# Shaping a minibinder for a cyanobacterial DNA polymerase

The target, a DNA-directed DNA polymerase from Microcystis aeruginosa, possibly just one domain: MAFCQRGSPVIPNLAQSAFQMADSLRTGDAASTIEICRGLIQRNIHPLEILGALVAQCERWLKVRAALDAGKADRNEIAAFAGIANPNQIYYLSQEVASLEFKHLSGFLVALHDLQHQCKRGLERERLPLKLAVLASFRGS

The starting binder, 81 residues long: MSEILKDVKYLIKEGVKPAEEDRELFNTLIEIAIFKVKYADLKEKEEGIKMLEEVAKKYGFSEKLKKALEKVKEEYEKEKR

Co-folded model of the target and the binder:
Amino acid sequence: MAFCQRGSPVIPNLAQSAFQMADSLRTGDAASTIEICRGLIQRNIHPLEILGALVAQCERWLKVRAALDAGKADRNEIAAFAGIANPNQIYYLSQEVASLEFKHLSGFLVALHDLQHQCKRGLERERLPLKLAVLASFRGS
Amino acid sequence: MSEILKDVKYLIKEGVKPAEEDRELFNTLIEIAIFKVKYADLKEKEEGIKMLEEVAKKYGFSEKLKKALEKVKEEYEKEKR
Repeated sequence: MAFCQRGSPVIPNLAQSAFQMADSLRTGDAASTIEICRGLIQRNIHPLEILGALVAQCERWLKVRAALDAGKADRNEIAAFAGIANPNQIYYLSQEVASLEFKHLSGFLVALHDLQHQCKRGLERERLPLKLAVLASFRGS
Repeated sequence: MSEILKDVKYLIKEGVKPAEEDRELFNTLIEIAIFKVKYADLKEKEEGIKMLEEVAKKYGFSEKLKKALEKVKEEYEKEKR
């Protein structure tokens, strides 16, 4: 009875909020990370959806970083490896990862997957923003 | 090198059975590691080899896989001169 179509919030821009939150994590901005993540939780976005969007973005960064480290310069080749349909996105992704090491990004991806495991094992959703903020503040571990 | 990496990939998948919740992460890391070993310069090939060894160590090390990784290392050393 309580579950009806009327009760579901509309979040038209999860992808945009996830991009903004991923960017704040990348730059170490814990305050923005908390604020954006709390906003999503307050709108009843499931923690696993939030984390899934962050994982997807981190995988894009990691694959682009790996291709750049391998000496690839052709945007079409990098996009094909990273599974990115529009090669123009490689320009922006390359800039976003320019100052990051592959090891940092791979550690970040592992930490996000660990948070997914915690959520599946009962991590209270209200604690996710702080967990992500800690991740933003503590790089590479 | 390419044929040796096919053996490594097969042997990892045969011998490593990650928990279902780790499967996506595991596949991503293996894909990246093989890409590094196959296409990258010597520095990044070494990193790719280390990644493959870490995965094999964490999830299982068959004698066949150990020997295949040794062959990958031998080919890497030949490229160093």

The site is mostly helical. Target residues Leu62, Phe81, Phe102, Leu109 and Val110 offer nonpolar surface, alongside charged Glu59, Lys63, Lys72 and Glu77 and polar His113 and His117. The binder lays its second helix across them.

All structures and outcomes here are computed, with predicted complexes judged at their interface and nothing measured. Each variant is compared with the reference, the best design so far. Residues are the binder's unless marked as the target's.

## 1. Lys9Leu/Glu31Asp/Tyr39Lys

Lys9 makes no lasting target contact, Glu31 pairs with target Lys63 and touches target Phe81, and Tyr39 rests against target Lys72. What does replacing all three do?

The variant is predicted to bind far better and becomes the reference. Leu9 stays off the interface, and Asp31 keeps only the salt bridge. Lys39 touches target Ala70, hydrogen-bonds with target Lys72 and forms a salt bridge with target Glu77. That network plausibly helps, though no replacement is isolated.

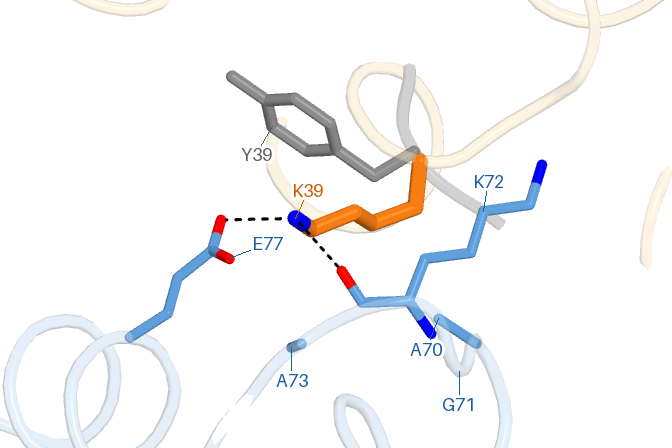
Tyr39Lys near target Ala70, Lys72 and Glu77, with the old side chain gray, the new one orange and target residues blue. Only one of the repeated predictions is pictured each time, with dashes for its possible hydrogen bonds; the text counts only contacts that most of the models share.

## 2. Leu25Lys

Leu25 nestles against target Leu109, Val110 and His113. Can lysine's long chain serve here?

It is predicted to bind worse. Lys25 touches only target His113, probably because its charged tip suits the nonpolar patch poorly.

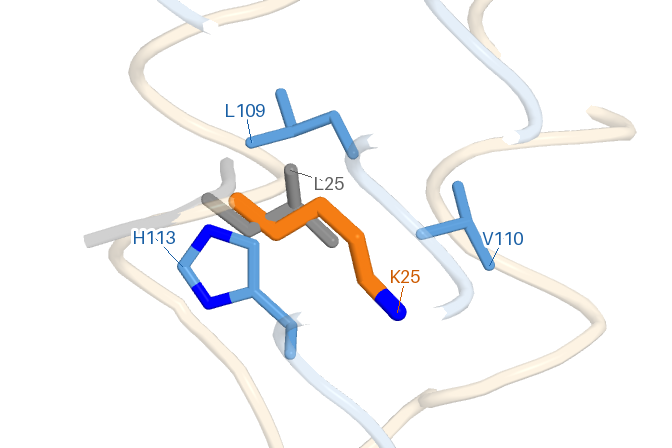
Leu25Lys beside target Leu109, Val110 and His113.

## 3. Glu21Lys/Leu25Tyr/Thr28Lys/Lys36Phe

Glu21 touches target His117, Leu25 covers the nonpolar patch, Thr28 hydrogen-bonds to target Glu59, and Lys36 has no persistent partner. How do two new lysines and two rings fare?

They rank far lower, and no reliable complex is predicted. Crowding at positions 25 and 28 is one possible cause.

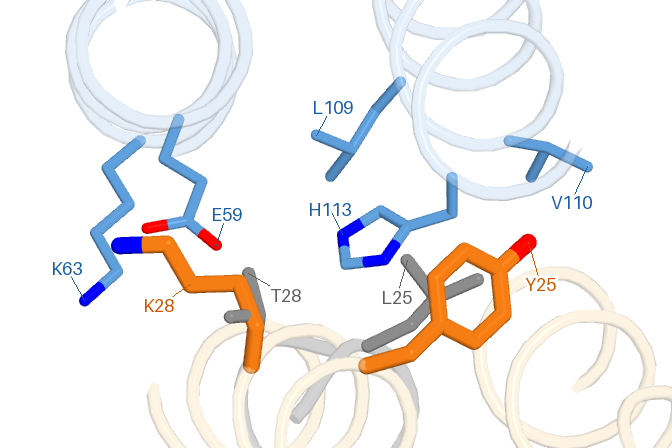
Leu25Tyr and Thr28Lys overlaid on the reference pose, near target Glu59, Lys63, Leu109 and His113.

## 4. Glu24Asp/Thr28Val/Ile32Lys/Asp41Ser

Glu24 touches target His113 and lies near the like-charged target Glu59, Thr28's partner. Ile32 contacts target Leu62, Lys63, Phe81 and Phe102, while Asp41 grazes target Lys72. What follows from changing them together?

The variant is predicted to bind far more weakly, with its placement uncertain. Valine lacks threonine's hydroxyl, and Lys32 would bring charge into nonpolar surroundings; either could matter.

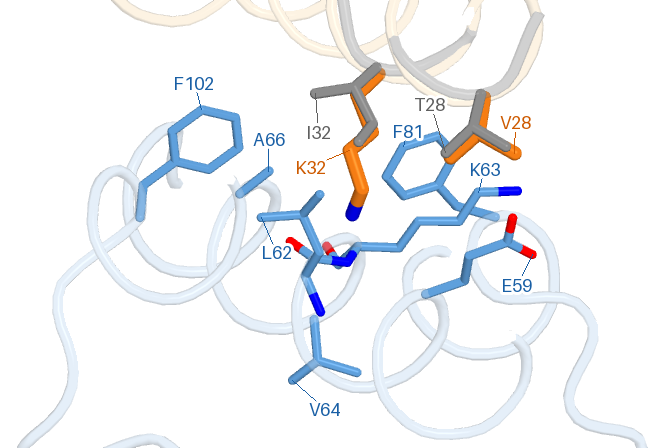
Ile32Lys and Thr28Val overlaid on the reference pose, near target Glu59, Leu62, Phe81 and Phe102.

## 5. Leu29Trp

Leu29, in the second helix, makes no consistent contact with the target. What would a large ring do?

Tryptophan is predicted to boost binding, and this variant becomes the reference. Trp29 reaches target Leu62, Phe102 and Ser106, apparently filling space that leucine leaves open. Tyr10 and Leu11 also gain contact, with target Lys103 and Phe102 respectively.

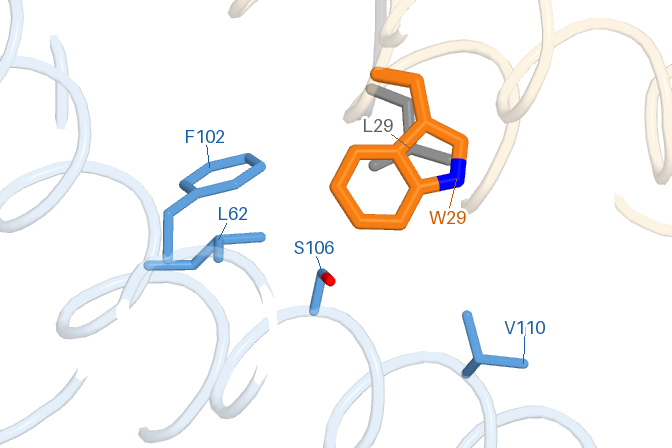
Leu29Trp among target Leu62, Phe102, Ser106 and Val110.

## 6. Tyr10Glu

Tyr10, in the first helix, leans on target Lys103. How does an acid compare beside that positive charge?

The replacement is predicted to be deleterious. Glu10 forms no salt bridge and gives up the ring's contact, while Asp22 loses its packing against target His117. Those losses may contribute.

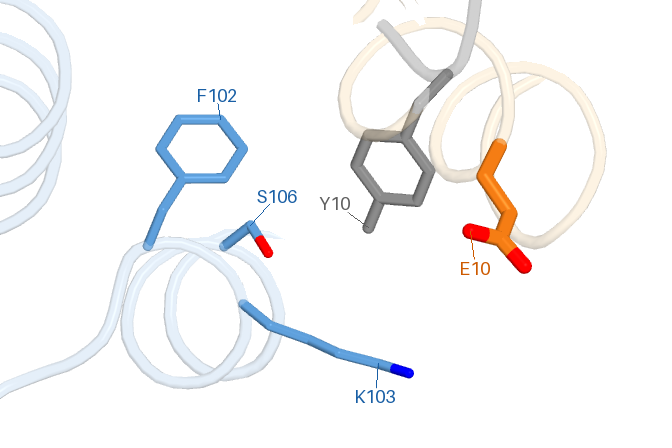
Tyr10Glu near target Phe102, Lys103 and Ser106.

## 7. Gly48Ala

Gly48 sits in the third helix, off the interface. Does alanine, usually a better helix former, make a difference?

This variant ranks lower. Ala48 does not reach the target either, and contacts elsewhere are both gained and lost, leaving no clear explanation.

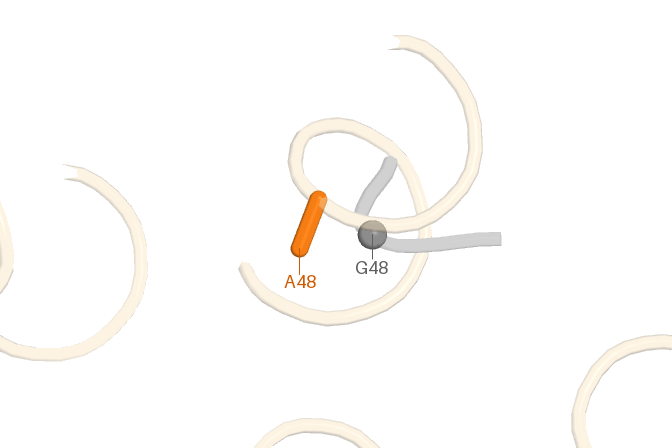
Gly48Ala, with no target residue close enough to draw.

## 8. Leu5Met/Tyr10Glu/Pro18Ile/Arg81Gln

Of these four residues, only Tyr10 holds a target contact, at Lys103. What happens when its replacement returns in company?

The combination is predicted to bind more tightly and becomes the reference. None of the new residues engages the target, although Phe35 gains contact with target Glu77. Since Tyr10Glu alone ranks lower, its companions presumably compensate, perhaps through the binder's fold.

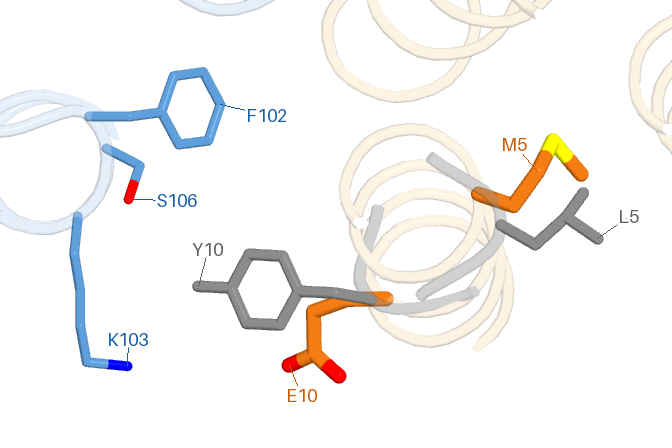
Tyr10Glu and Leu5Met, with target Phe102, Lys103 and Ser106.

## 9. Leu25Asn/Trp29His/Lys38Asn

In this reference, Leu25 touches target Leu109 and His113, Trp29 spans target Leu62, Ser106, Leu109 and Val110, and Lys38 pairs with target Glu77. Can neutral polar side chains do these jobs?

They are predicted to diminish binding greatly, and no dependable arrangement emerges. Losing nonpolar bulk along with a charge pair is a likely reason.

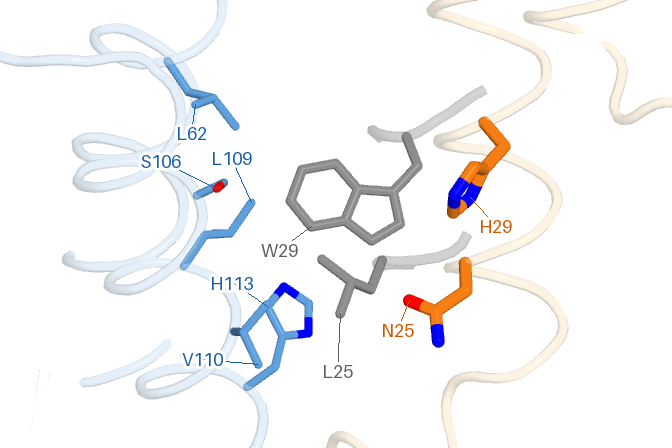
Trp29His and Leu25Asn overlaid on the reference pose, near target Leu62, Ser106, Leu109 and Val110.

## 10. Leu25Phe

What if Leu25, against target Leu109 and His113, grows but stays nonpolar?

The variant is predicted to bind worse. Phe25 adds target Val110, but Asp22 loses packing against target His113 and His117, and Trp29 trades target Leu109 for Phe102. The ring seems to disturb its neighbours' fit.

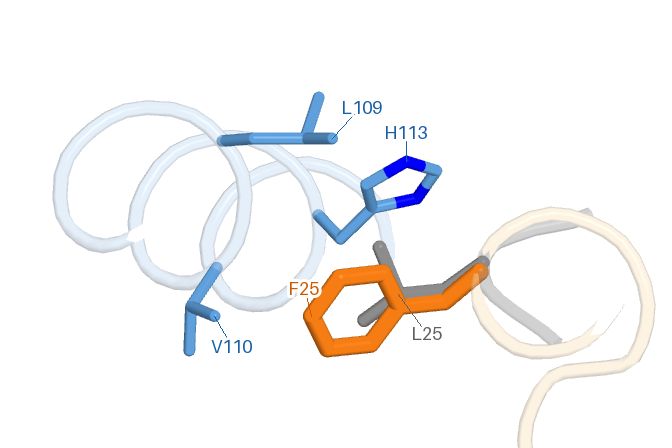
Leu25Phe beside target Leu109, Val110 and His113.

## 11. Asp22Ala/Leu25Gln/Thr28Arg/Phe35Met

Asp22 hydrogen-bonds to target His113 and His117, and Thr28 to target Glu59. Leu25 meets target Leu109 and His113, while Phe35 lies against target Ala67, Glu77 and Phe81. How does the interface take four replacements along its length?

It ranks far lower, with no trustworthy docking. Alanine cannot make Asp22's side-chain hydrogen bonds, but any of the replacements could contribute.

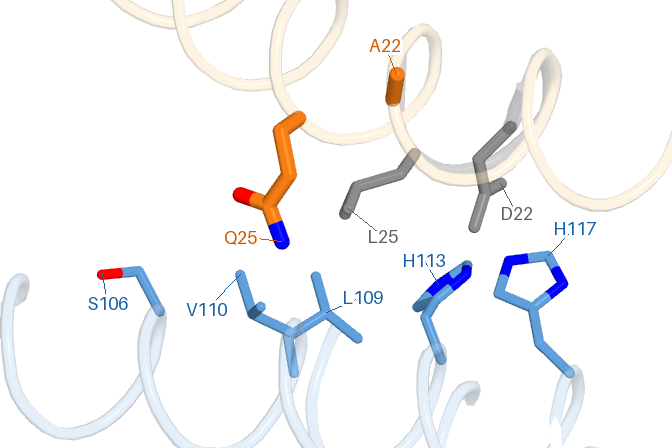
Asp22Ala and Leu25Gln overlaid on the reference pose, near target Leu109, His113 and His117.

## 12. Leu25Met/Asp31Leu/Lys38Arg

Leu25 sits on the nonpolar patch, while Asp31 and Lys38 form salt bridges with target Lys63 and Glu77. What comes of two conservative swaps and the removal of a charge?

Together they are predicted to be strongly deleterious, and the complex cannot be placed reliably. Leucine cannot pair with target Lys63, making Asp31Leu a suspect, though an unproven one.

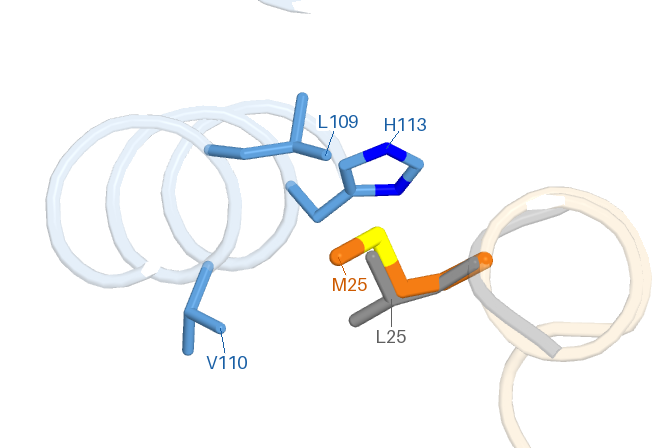
Leu25Met overlaid on the reference pose, beside target Leu109, Val110 and His113.

## 13. Trp29Met/Asp31Leu/Lys36Phe/Lys39Met

Trp29 reaches from target Leu62 to Val110, Asp31 and Lys39 pair with target Lys63 and Glu77, and Lys36 skims target Ala66, Asp69 and Ala70. How does an entirely nonpolar set perform?

It is predicted to bind far worse. Phe36 settles against target Ala66, Ala70 and Phe102, but Met29 only brushes the target, and the salt bridges from positions 31, 38 and 39 disappear. The added packing apparently cannot repay those losses.

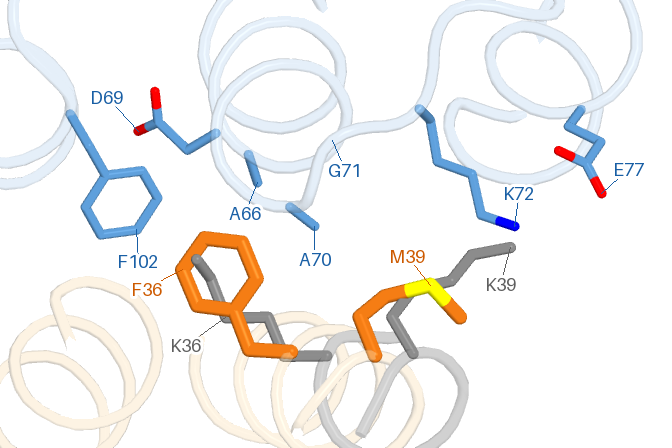
Lys39Met and Lys36Phe near target Ala66, Ala70, Lys72, Glu77 and Phe102.

## 14. Leu11Phe/Asp22Glu/Leu25Tyr/Phe35Met

Leu11 touches target Phe102, Asp22 bonds to target His113 and His117, Leu25 contacts target Leu109, and Phe35 meets target Phe81. Does broadly similar chemistry in different shapes fit?

The variant ranks far lower, and its position on the target is unresolved. A larger ring at 25 recalls Leu25Phe, but the cause cannot be separated out.

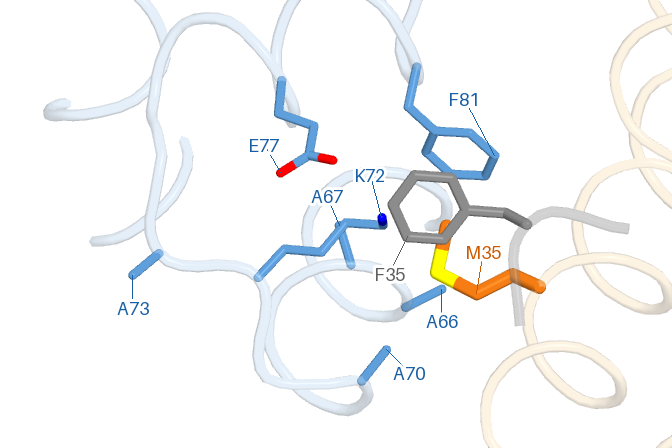
Phe35Met near target Ala67, Glu77 and Phe81.

## 15. Leu11Val/Glu24Asp/Trp29Phe

Leu11 rests on target Phe102, Glu24 grazes target His113, and Trp29 spans target Leu62, Ser106, Leu109 and Val110. What if each shrinks?

The change is predicted to be neutral, so the reference stays. Val11 and Asp24 keep similar contacts, and Phe29 retains target Ser106 and Val110. A new salt bridge from Asp41 to target Lys72 may offset the smaller ring.

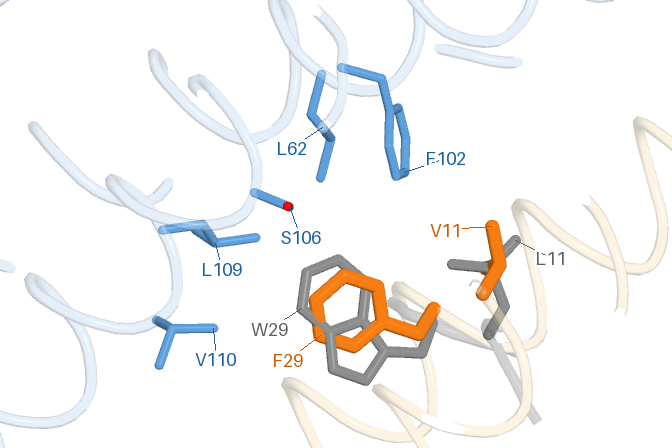
Trp29Phe and Leu11Val near target Leu62, Phe102, Ser106 and Val110.

## 16. Glu21Val

Glu21 now makes only glancing contact with target His117. Does its charge matter?

Valine ranks about the same, and the reference is kept. Val21 is equally peripheral, which probably explains the tolerance.

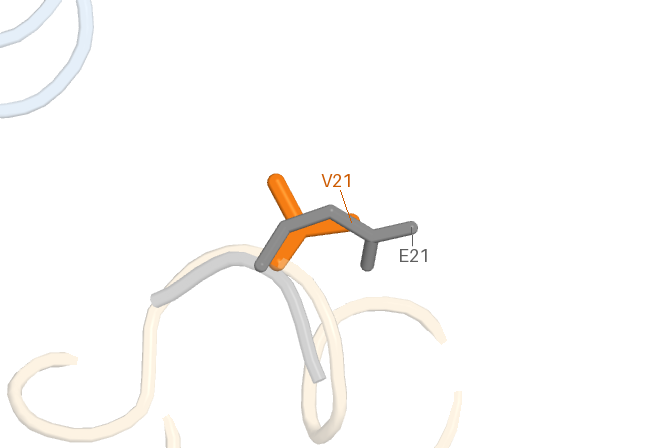
Glu21Val, with no target residue near enough to show.

## 17. Asp22Glu/Leu25Met/Lys36Ile/Lys39Gln

Asp22 bonds to target His113 and His117, Leu25 touches target Leu109 and His113, Lys36 skims target Ala70, and Lys39 links target Lys72 and Glu77. Can these substitutes take over?

They are predicted to bind far more weakly. Glu22 loses the histidine hydrogen bonds, Met25 shifts from target Leu109 to Val110, and Ile36 remains marginal. Gln39 hydrogen-bonds to target Lys72 but has no charge for a salt bridge. Weakened polar anchors at both ends are a plausible cause.

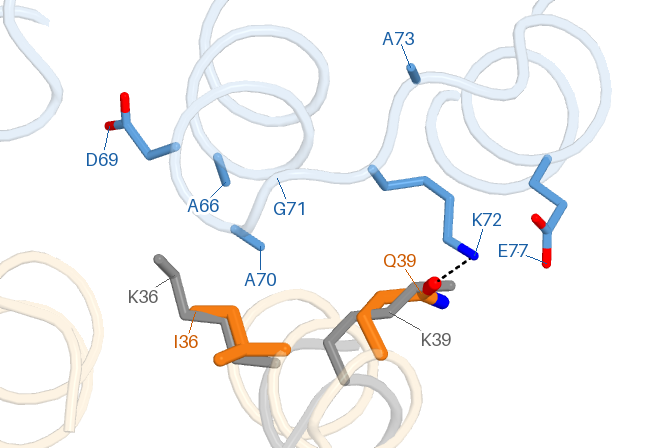
Lys39Gln and Lys36Ile near target Ala70, Lys72 and Glu77.

## What this target wants

The best design is variant 8, which also carries the replacements from variants 1 and 5. It is predicted to bind far better than the start, with a confidently modelled interface.

Its sequence: MSEIMKDVLELIKEGVKIAEEDRELFNTWIDIAIFKVKKADLKEKEEGIKMLEEVAKKYGFSEKLKKALEKVKEEYEKEKQ

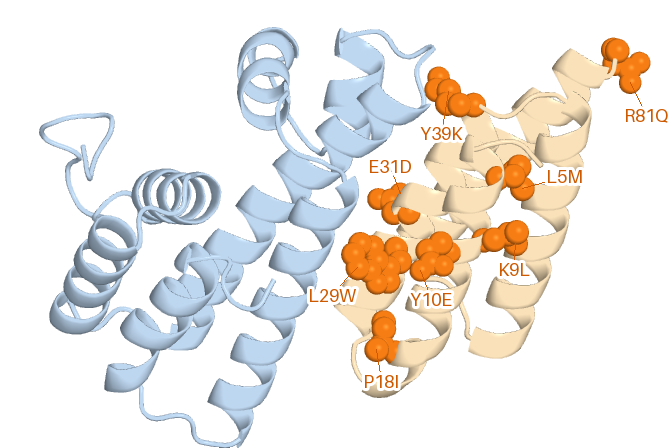
The final complex, with the target pale blue, the binder pale orange and side chains that differ from the start as orange spheres.

The predictions favor a closely fitted nonpolar core on the binder's second helix. Position 25 prefers leucine to lysine or phenylalanine against target Leu109 and His113. Position 29 benefits from tryptophan near target Leu62 and Ser106, and phenylalanine is tolerated there in one combination. Ile32 and Phe35 cover target Phe81, with Ile32 and Leu11 also meeting target Phe102.

Around that core, the favored design pairs Asp22 with target His113 and His117, Thr28 with target Glu59, Asp31 with target Lys63, and Lys38 and Lys39 with target Glu77. These partners, like Ile32 and Phe35, are only ever replaced in groups, so their individual worth is less certain.

The predictions argue against putting polar or charged residues in the core, enlarging position 25, or trading the salt bridges for nonpolar contact. Position 21 is more forgiving, but even replacements off the interface can move the predicted binding either way.